Engineer: The target is a DUF1104 domain-containing protein from Campylobacterales, possibly just one domain of it: MKKKIILFFLITSFVFAKVDYSEMSTQELIAIMGYVKDKNKKQFVRELNSRTSTMSEKEKQNYKNNLPKLNK

The starting minibinder is: SEEEIKEMIEAYEIVAKMLKDIVKQPSKDKLPSIRGALFLVRNSGAFSSSVVNKLKLLASKEGEKMTNDEINSILREIIEEIEKSIKKLKQ

The predicted pose of the binder on its target:
Amino acid sequence: MKKKIILFFLITSFVFAKVDYSEMSTQELIAIMGYVKDKNKKQFVRELNSRTSTMSEKEKQNYKNNLPKLNK
Amino acid sequence: SEEEIKEMIEAYEIVAKMLKDIVKQPSKDKLPSIRGALFLVRNSGAFSSSVVNKLKLLASKEGEKMTNDEINSILREIIEEIEKSIKKLKQ
Repeated sequence: MKKKIILFFLITSFVFAKVDYSEMSTQELIAIMGYVKDKNKKQFVRELNSRTSTMSEKEKQNYKNNLPKLNK
Repeated sequence: SEEEIKEMIEAYEIVAKMLKDIVKQPSKDKLPSIRGALFLVRNSGAFSSSVVNKLKLLASKEGEKMTNDEINSILREIIEEIEKSIKKLKQ
């Protein structure tokens, strides 16, 4: 019973936490492509797309390589 | 609620998958990936301080000095912790 109550508090905090993708570097955003929950995908894609004009050649290559992960 | 537990398991499974994928990456690519994982884990609020602190260690200057085998050993510890937590939530 006590473990169940503590678990509920942890779960509640998790459900209401919002990820602010604007704080992430472009390399970090590219690295998490394919690991973003569906509910956050729209916000994630918006931030990632805002970075495309400033990507290095290596970042563009990694971005292109990871694009198929985003469509899954 | 059951829905909240299901979402927590899903988050754990996503992060565990990401860390397993990092284990397979070349050493030079691990740091950005680890920092990405740390960001997801820190902002979720659902992960233990043990998981958070191990990822912080890997992302630190101390982690930059580690060999690939040392990094992978710690990554596997984190994965094991997460998988144990999934098991408990499914019981």

Analyst: All structures and binding outcomes here are computed predictions, not measurements.

Engineer: Is the binder with Lys17Glu/Met18Phe expected to keep, gain or lose binding?

Analyst: It is likely to gain binding, so both substitutions enter the running best. In helix 1, Lys17 only grazes the target's Tyr35, whereas Glu17 rests against it and forms a salt bridge with target Lys72. Phe18 keeps methionine's contacts with the target's Ile32 and Tyr35 and adds Ala31. The binder shifts, and its Glu7 loses a backbone hydrogen bond to target Lys37. Charge pairing and a broader hydrophobic surface may both help, but their shares cannot be separated.

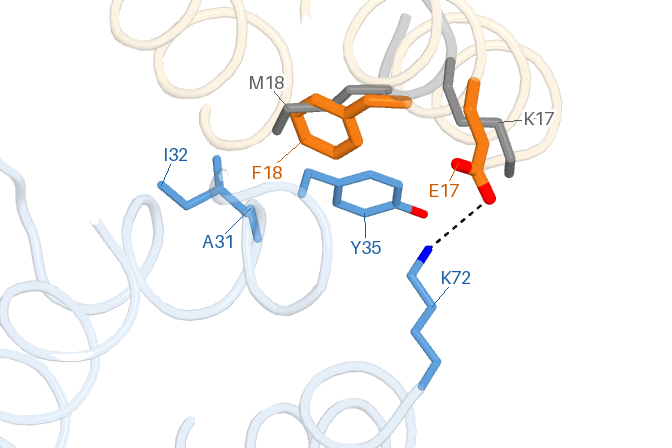
Lys17Glu/Met18Phe beside target Ala31, Ile32, Tyr35 and Lys72, with old side chains gray, new ones orange and target residues blue. These views use one predicted model apiece and draw its polar contacts as dashes; only those that persist from model to model count as bonds in the text.

Engineer: Does Asp29Asn/Phe39Ile leave the target bound more firmly than the running best does?

Analyst: No, far less firmly in the prediction, with no reliable placement of the binder. Both positions are in helix 2. Asp29 only skims target Lys58, but Phe39 lies against the target's Val19, Tyr21 and Met24. A shorter, branched isoleucine may fail to span that patch, though the lost charge could also matter.

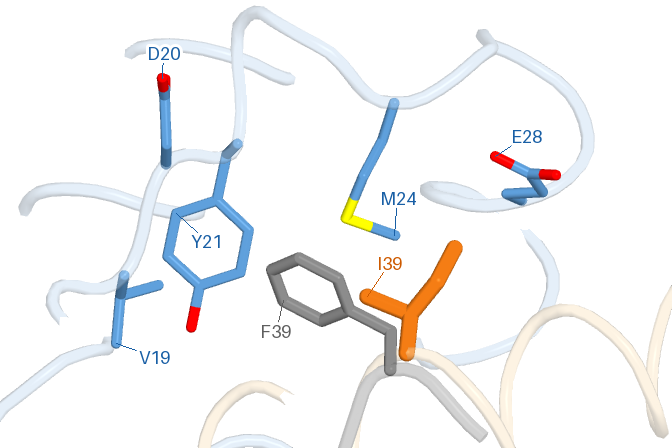
Phe39Ile with target Val19, Asp20, Tyr21, Met24 and Glu28.

Engineer: True or false: the Asp21Trp/Ala46Ile variant binds less tightly than the running best.

Analyst: True, predicted binding is much weaker. Asp21, in helix 1, hydrogen-bonds to target Tyr35. Tryptophan loses that bond and only brushes the target's Tyr35 and Lys69. Loop position 46 has no consistent contact with either side chain, so the missing hydrogen bond is the more visible suspect.

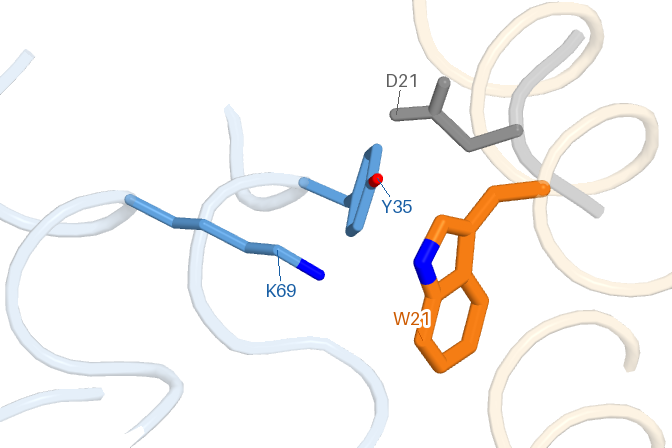
Asp21Trp with target Tyr35 and Lys69.

Engineer: Does Arg35Gln/Ala46Lys damage the interface?

Analyst: Yes, binding likely suffers. The binder repositions, with Gln35 in helix 2 touching target Glu28 as Arg35 does, and Lys46 finding no lasting partner. Removing a positive charge beside a glutamate may cost some attraction, but the contacts do not settle the cause.

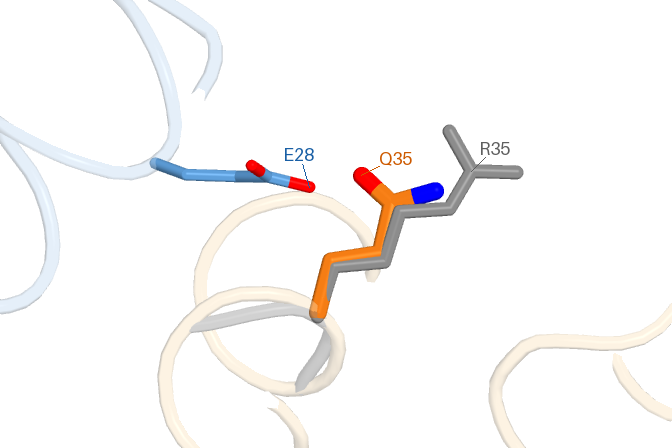
Arg35Gln near target Glu28, with the old binder overlaid on the new pose.

Engineer: What is expected of Gly36Leu/Ala46Val: binding kept, gained or lost?

Analyst: A large loss is likely, and the complex cannot be modelled with confidence. Gly36, in helix 2, sits just within reach of the target's Met24, Glu28 and Ile32, while Ala46 has no regular partner. Glycine may allow a close approach that leucine blocks, although this pair does not isolate that effect.

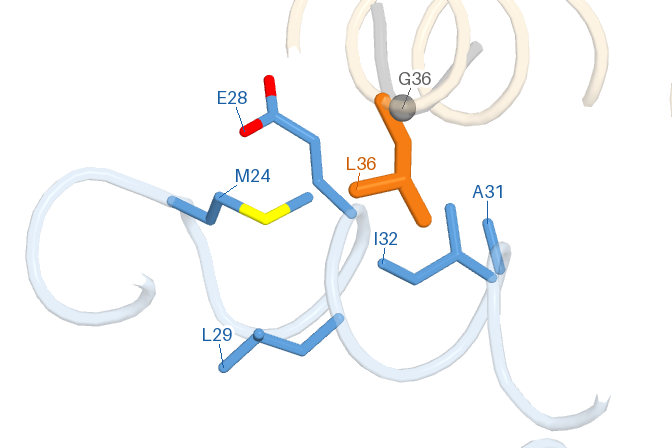
Gly36Leu overlaid on the earlier pose, with target Met24, Glu28, Leu29, Ala31 and Ile32.

Engineer: Does Asn43Gln give a firmer hold on the target?

Analyst: No, the predicted hold is about as firm, so Asn43 stays. The binder moves, yet either amide at this helix 2 position leans on target Val19. The extra methylene seems to be tolerated without adding much.

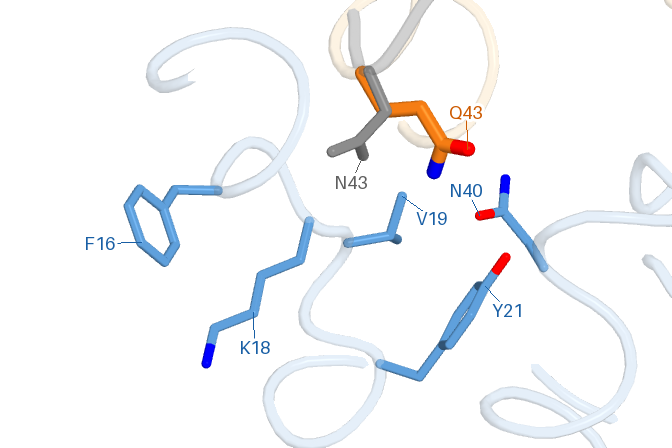
Asn43Gln with target Phe16, Lys18, Val19, Tyr21 and Asn40.

Engineer: True or false: Glu4Phe/Phe18Val binds less tightly than the running best.

Analyst: True, far less tightly by prediction, and no dependable binding arrangement emerges. Glu4, early in helix 1, has no stable contact to lose. Phe18 covers the target's Ala31, Ile32 and Tyr35, which valine is probably too small to do, though the new ring at position 4 may share the blame.

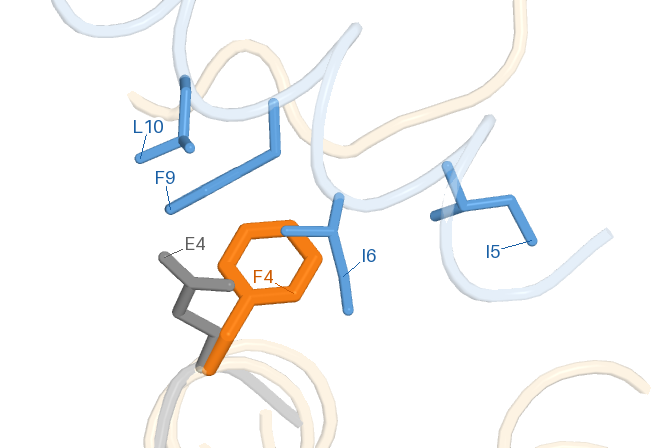
Glu4Phe overlaid on the earlier pose, with target Ile5, Ile6, Phe9 and Leu10.

Engineer: Does Glu4Leu/Glu10Lys harm the interface?

Analyst: No, binding likely holds, though without a gain neither is kept. Leu4 reaches target Val15, and as the binder shifts, its Glu7 meets target Phe14 and its Met8 meets target Ile11 and Phe14. Lys10, also in helix 1, loses glutamate's faint contact with target Lys37. The effects may cancel, or these new hydrophobic contacts may be worth little.

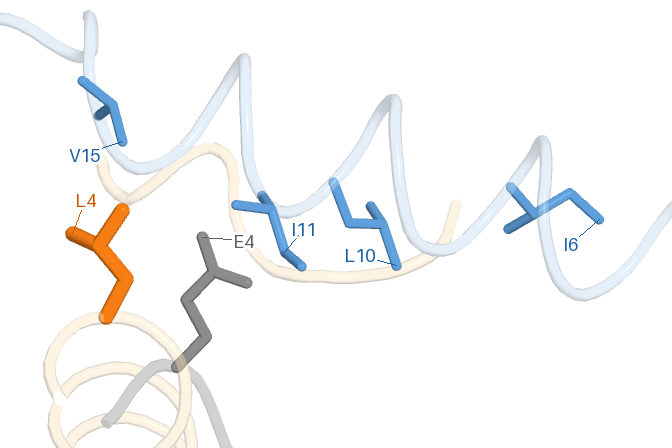
Glu4Leu with target Ile6, Leu10, Ile11 and Val15.

Engineer: Should Pro32Glu/Phe39Val keep, gain or lose binding?

Analyst: It is likely to lose a great deal, leaving the binder's position uncertain. Pro32, in helix 2, normally rests on target Gln27, and glutamate would bring a negative charge into the neighborhood of target Glu28. Valine, like isoleucine earlier, removes the ring that spans the target's Val19, Tyr21 and Met24. Either change could be responsible.

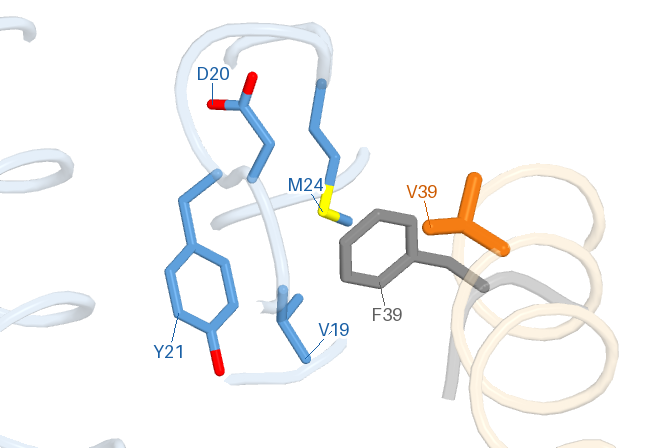
Phe39Val with target Val19, Asp20, Tyr21 and Met24.

Engineer: Is the target held more firmly with Glu7Asp/Ser33Thr?

Analyst: No, much less firmly, the prediction says, and it offers no trustworthy complex. Glu7 in helix 1 lightly touches the target's Lys37 and Lys39, and Ser33 in helix 2 lightly touches target Ala31. Aspartate shortens the reach and threonine adds a branch, but such faint contacts do not explain so large a drop.

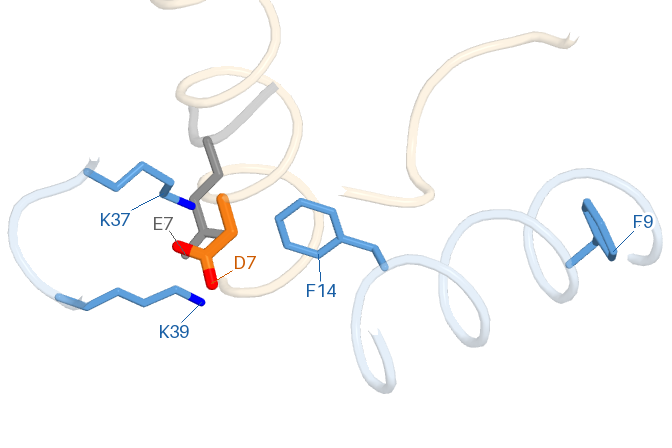
Glu7Asp with target Phe9, Phe14, Lys37 and Lys39.

Engineer: True or false: Ser33Val/Ala46Trp weakens binding.

Analyst: True, the expected weakening is severe, with no convincing docked structure. Valine, like threonine, branches at its first side-chain carbon, which may crowd target Ala31 or strain the binder's helix. But Ala46, despite lacking a steady partner, has also been enlarged only in losing pairs, so the cause stays open.

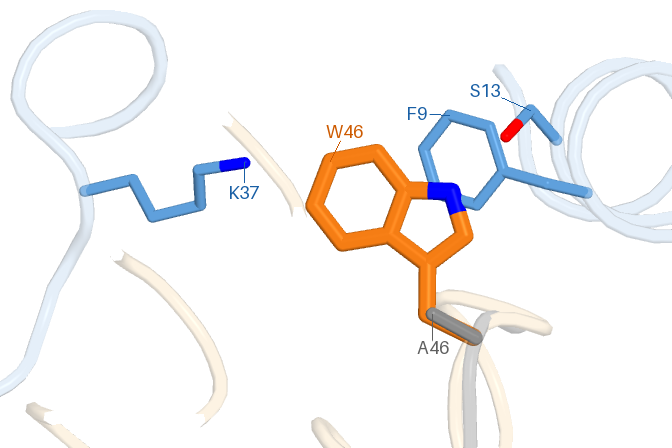
Ala46Trp overlaid on the earlier pose, with target Phe9, Ser13 and Lys37.

Engineer: Does Gln25Leu damage the interface?

Analyst: No, binding likely holds, and the running best is unchanged. Neither side chain at this loop position engages the target consistently. The binder settles differently and its Glu7 gains a salt bridge with target Lys39, without a clear net benefit.

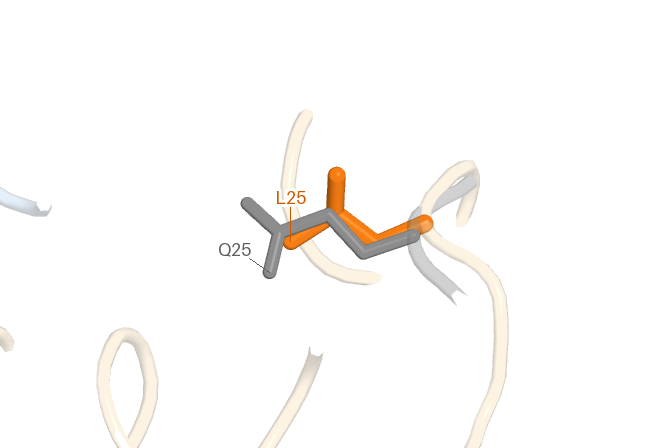
Gln25Leu, with no target residue near enough to be drawn.

Engineer: Is Ser44Leu expected to keep, gain or lose binding?

Analyst: It is likely to lose binding, by a wide margin. Ser44, in helix 2, has no persistent contact, and leucine merely grazes target Asn40. The binder moves, and its Glu7 even gains a backbone hydrogen bond to target Lys37 and a salt bridge with target Lys39. Those contacts do not account for the loss; the added bulk may disturb the overall fit.

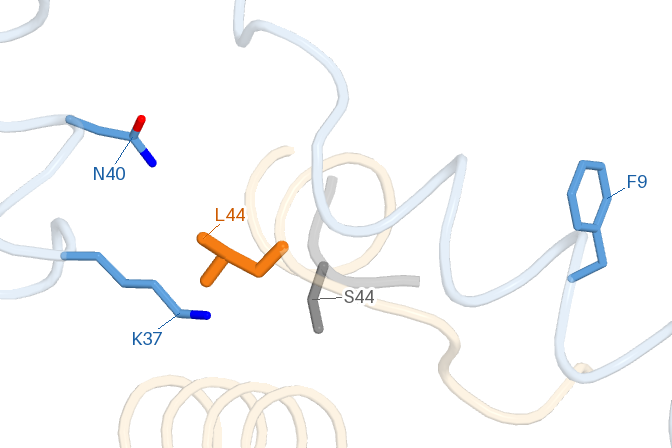
Ser44Leu with target Phe9, Lys37 and Asn40.

Engineer: Does Glu17Trp/Leu40Phe bind the target more firmly?

Analyst: No, far less firmly as modelled, with no credible position for the binder. Tryptophan cannot make Glu17's salt bridge with target Lys72. Leu40, in helix 2, already fits against target Ile32, where a rigid ring may be too large. Lost charge and crowding are both plausible causes.

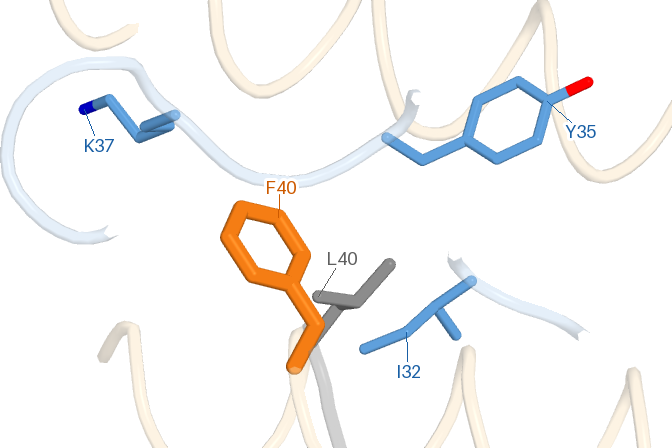
Leu40Phe overlaid on the earlier pose, with target Ile32, Tyr35 and Lys37.

Engineer: True or false: Arg35Ile/Arg42Glu binds less tightly than the running best.

Analyst: True, the computed loss is large, and the way the chains meet becomes unclear. Arg35 lies against target Glu28, while Arg42, further along helix 2, has no fixed partner. Together the substitutions make this helix more negative, which may suit that acidic neighbor poorly. That would fit the earlier loss involving Arg35Gln, though neither round changes Arg35 alone.

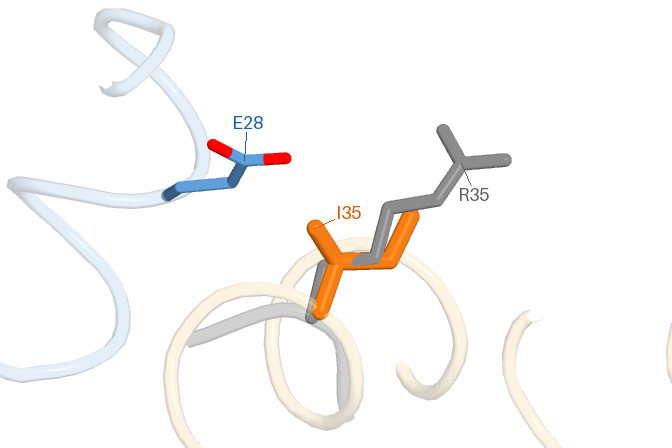
Arg35Ile overlaid on the earlier pose, with target Glu28.

Engineer: Does Ala11Asp damage the interface?

Analyst: No, it likely benefits binding greatly, and it joins the running best. Ala11, in helix 1, hardly reaches target Lys37, whereas aspartate forms a salt bridge with it. This substitution comes alone, so the credit is its own, and the likely reason is a negative charge placed right beside the lysine.

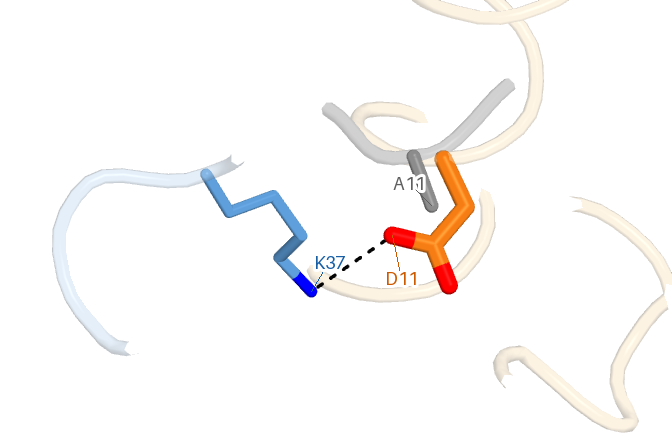
Ala11Asp with target Lys37.

Engineer: With Asp11 in place, is Asn43Gln expected to keep, gain or lose binding?

Analyst: It is likely to keep it at about the same level, so it is not adopted. Asn43 now only skims target Val19, while glutamine sits against it and hydrogen-bonds to target Tyr21. However, the binder's Phe39 loses its own contact with Val19, so the trade may be roughly even.

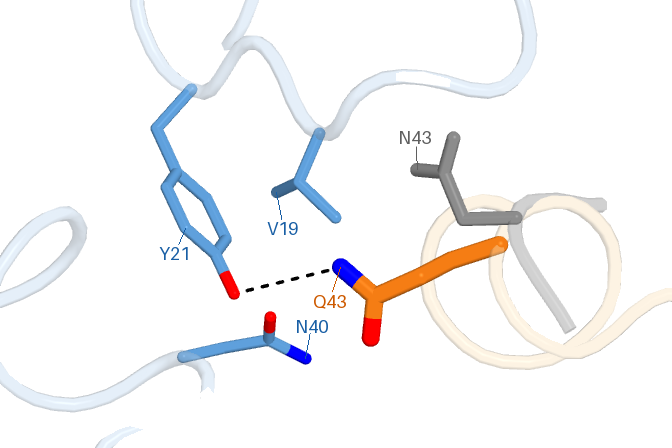
Asn43Gln with target Val19, Tyr21 and Asn40.

Engineer: Does Ile14Phe/Asp21Val leave the target bound more firmly?

Analyst: No, predicted binding is far weaker. In helix 1, Phe14 keeps isoleucine's contact with target Tyr35 and adds target Lys37. Val21 loses the hydrogen bond to Tyr35 and scarcely touches it. Both replacements of Asp21 lose that bond and fare badly, which suggests it matters, though each has a companion substitution.

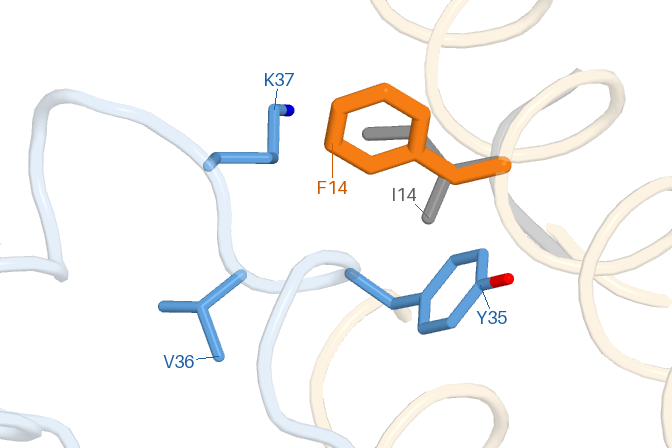
Ile14Phe with target Tyr35, Val36 and Lys37.

Engineer: Which design is best overall?

Analyst: The one carrying Ala11Asp/Lys17Glu/Met18Phe, with a confidently modelled interface and far better predicted binding than the start: SEEEIKEMIEDYEIVAEFLKDIVKQPSKDKLPSIRGALFLVRNSGAFSSSVVNKLKLLASKEGEKMTNDEINSILREIIEEIEKSIKKLKQ

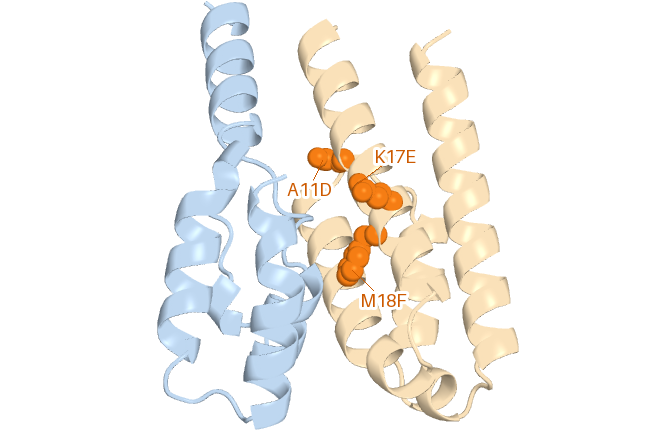
The final complex, with the target pale blue, the binder pale orange and side chains that differ from the start as orange spheres.

Engineer: What does this target want from a binder?

Analyst: The predictions favor acidic side chains on helix 1 facing the target's lysines: Asp11 paired with Lys37, the best-isolated gain, and Glu7 paired with Lys39. The binder's Ile14, Glu17 and Phe18 gather around target Tyr35, with Asp21 supplying a hydrogen bond. Glu17's bridge to target Lys72 is absent from the final model, so it looks less dependable.

They also favor well-sized hydrophobic residues: Phe18 over the target's Ala31 and Ile32, Leu40 against Ile32, and Phe39 across Val19, Tyr21 and Met24. Pro32 and Arg35 complete the helix 2 face at target Gln27 and Glu28.

They disfavor leucine at binder position 44. On the weaker evidence of paired substitutions, avoid shrinking either phenylalanine, replacing Asp21 or Arg35, or enlarging Ser33, Gly36, Leu40 or Ala46. Extra contacts alone, such as those of Leu4 or Gln43, need not improve predicted binding.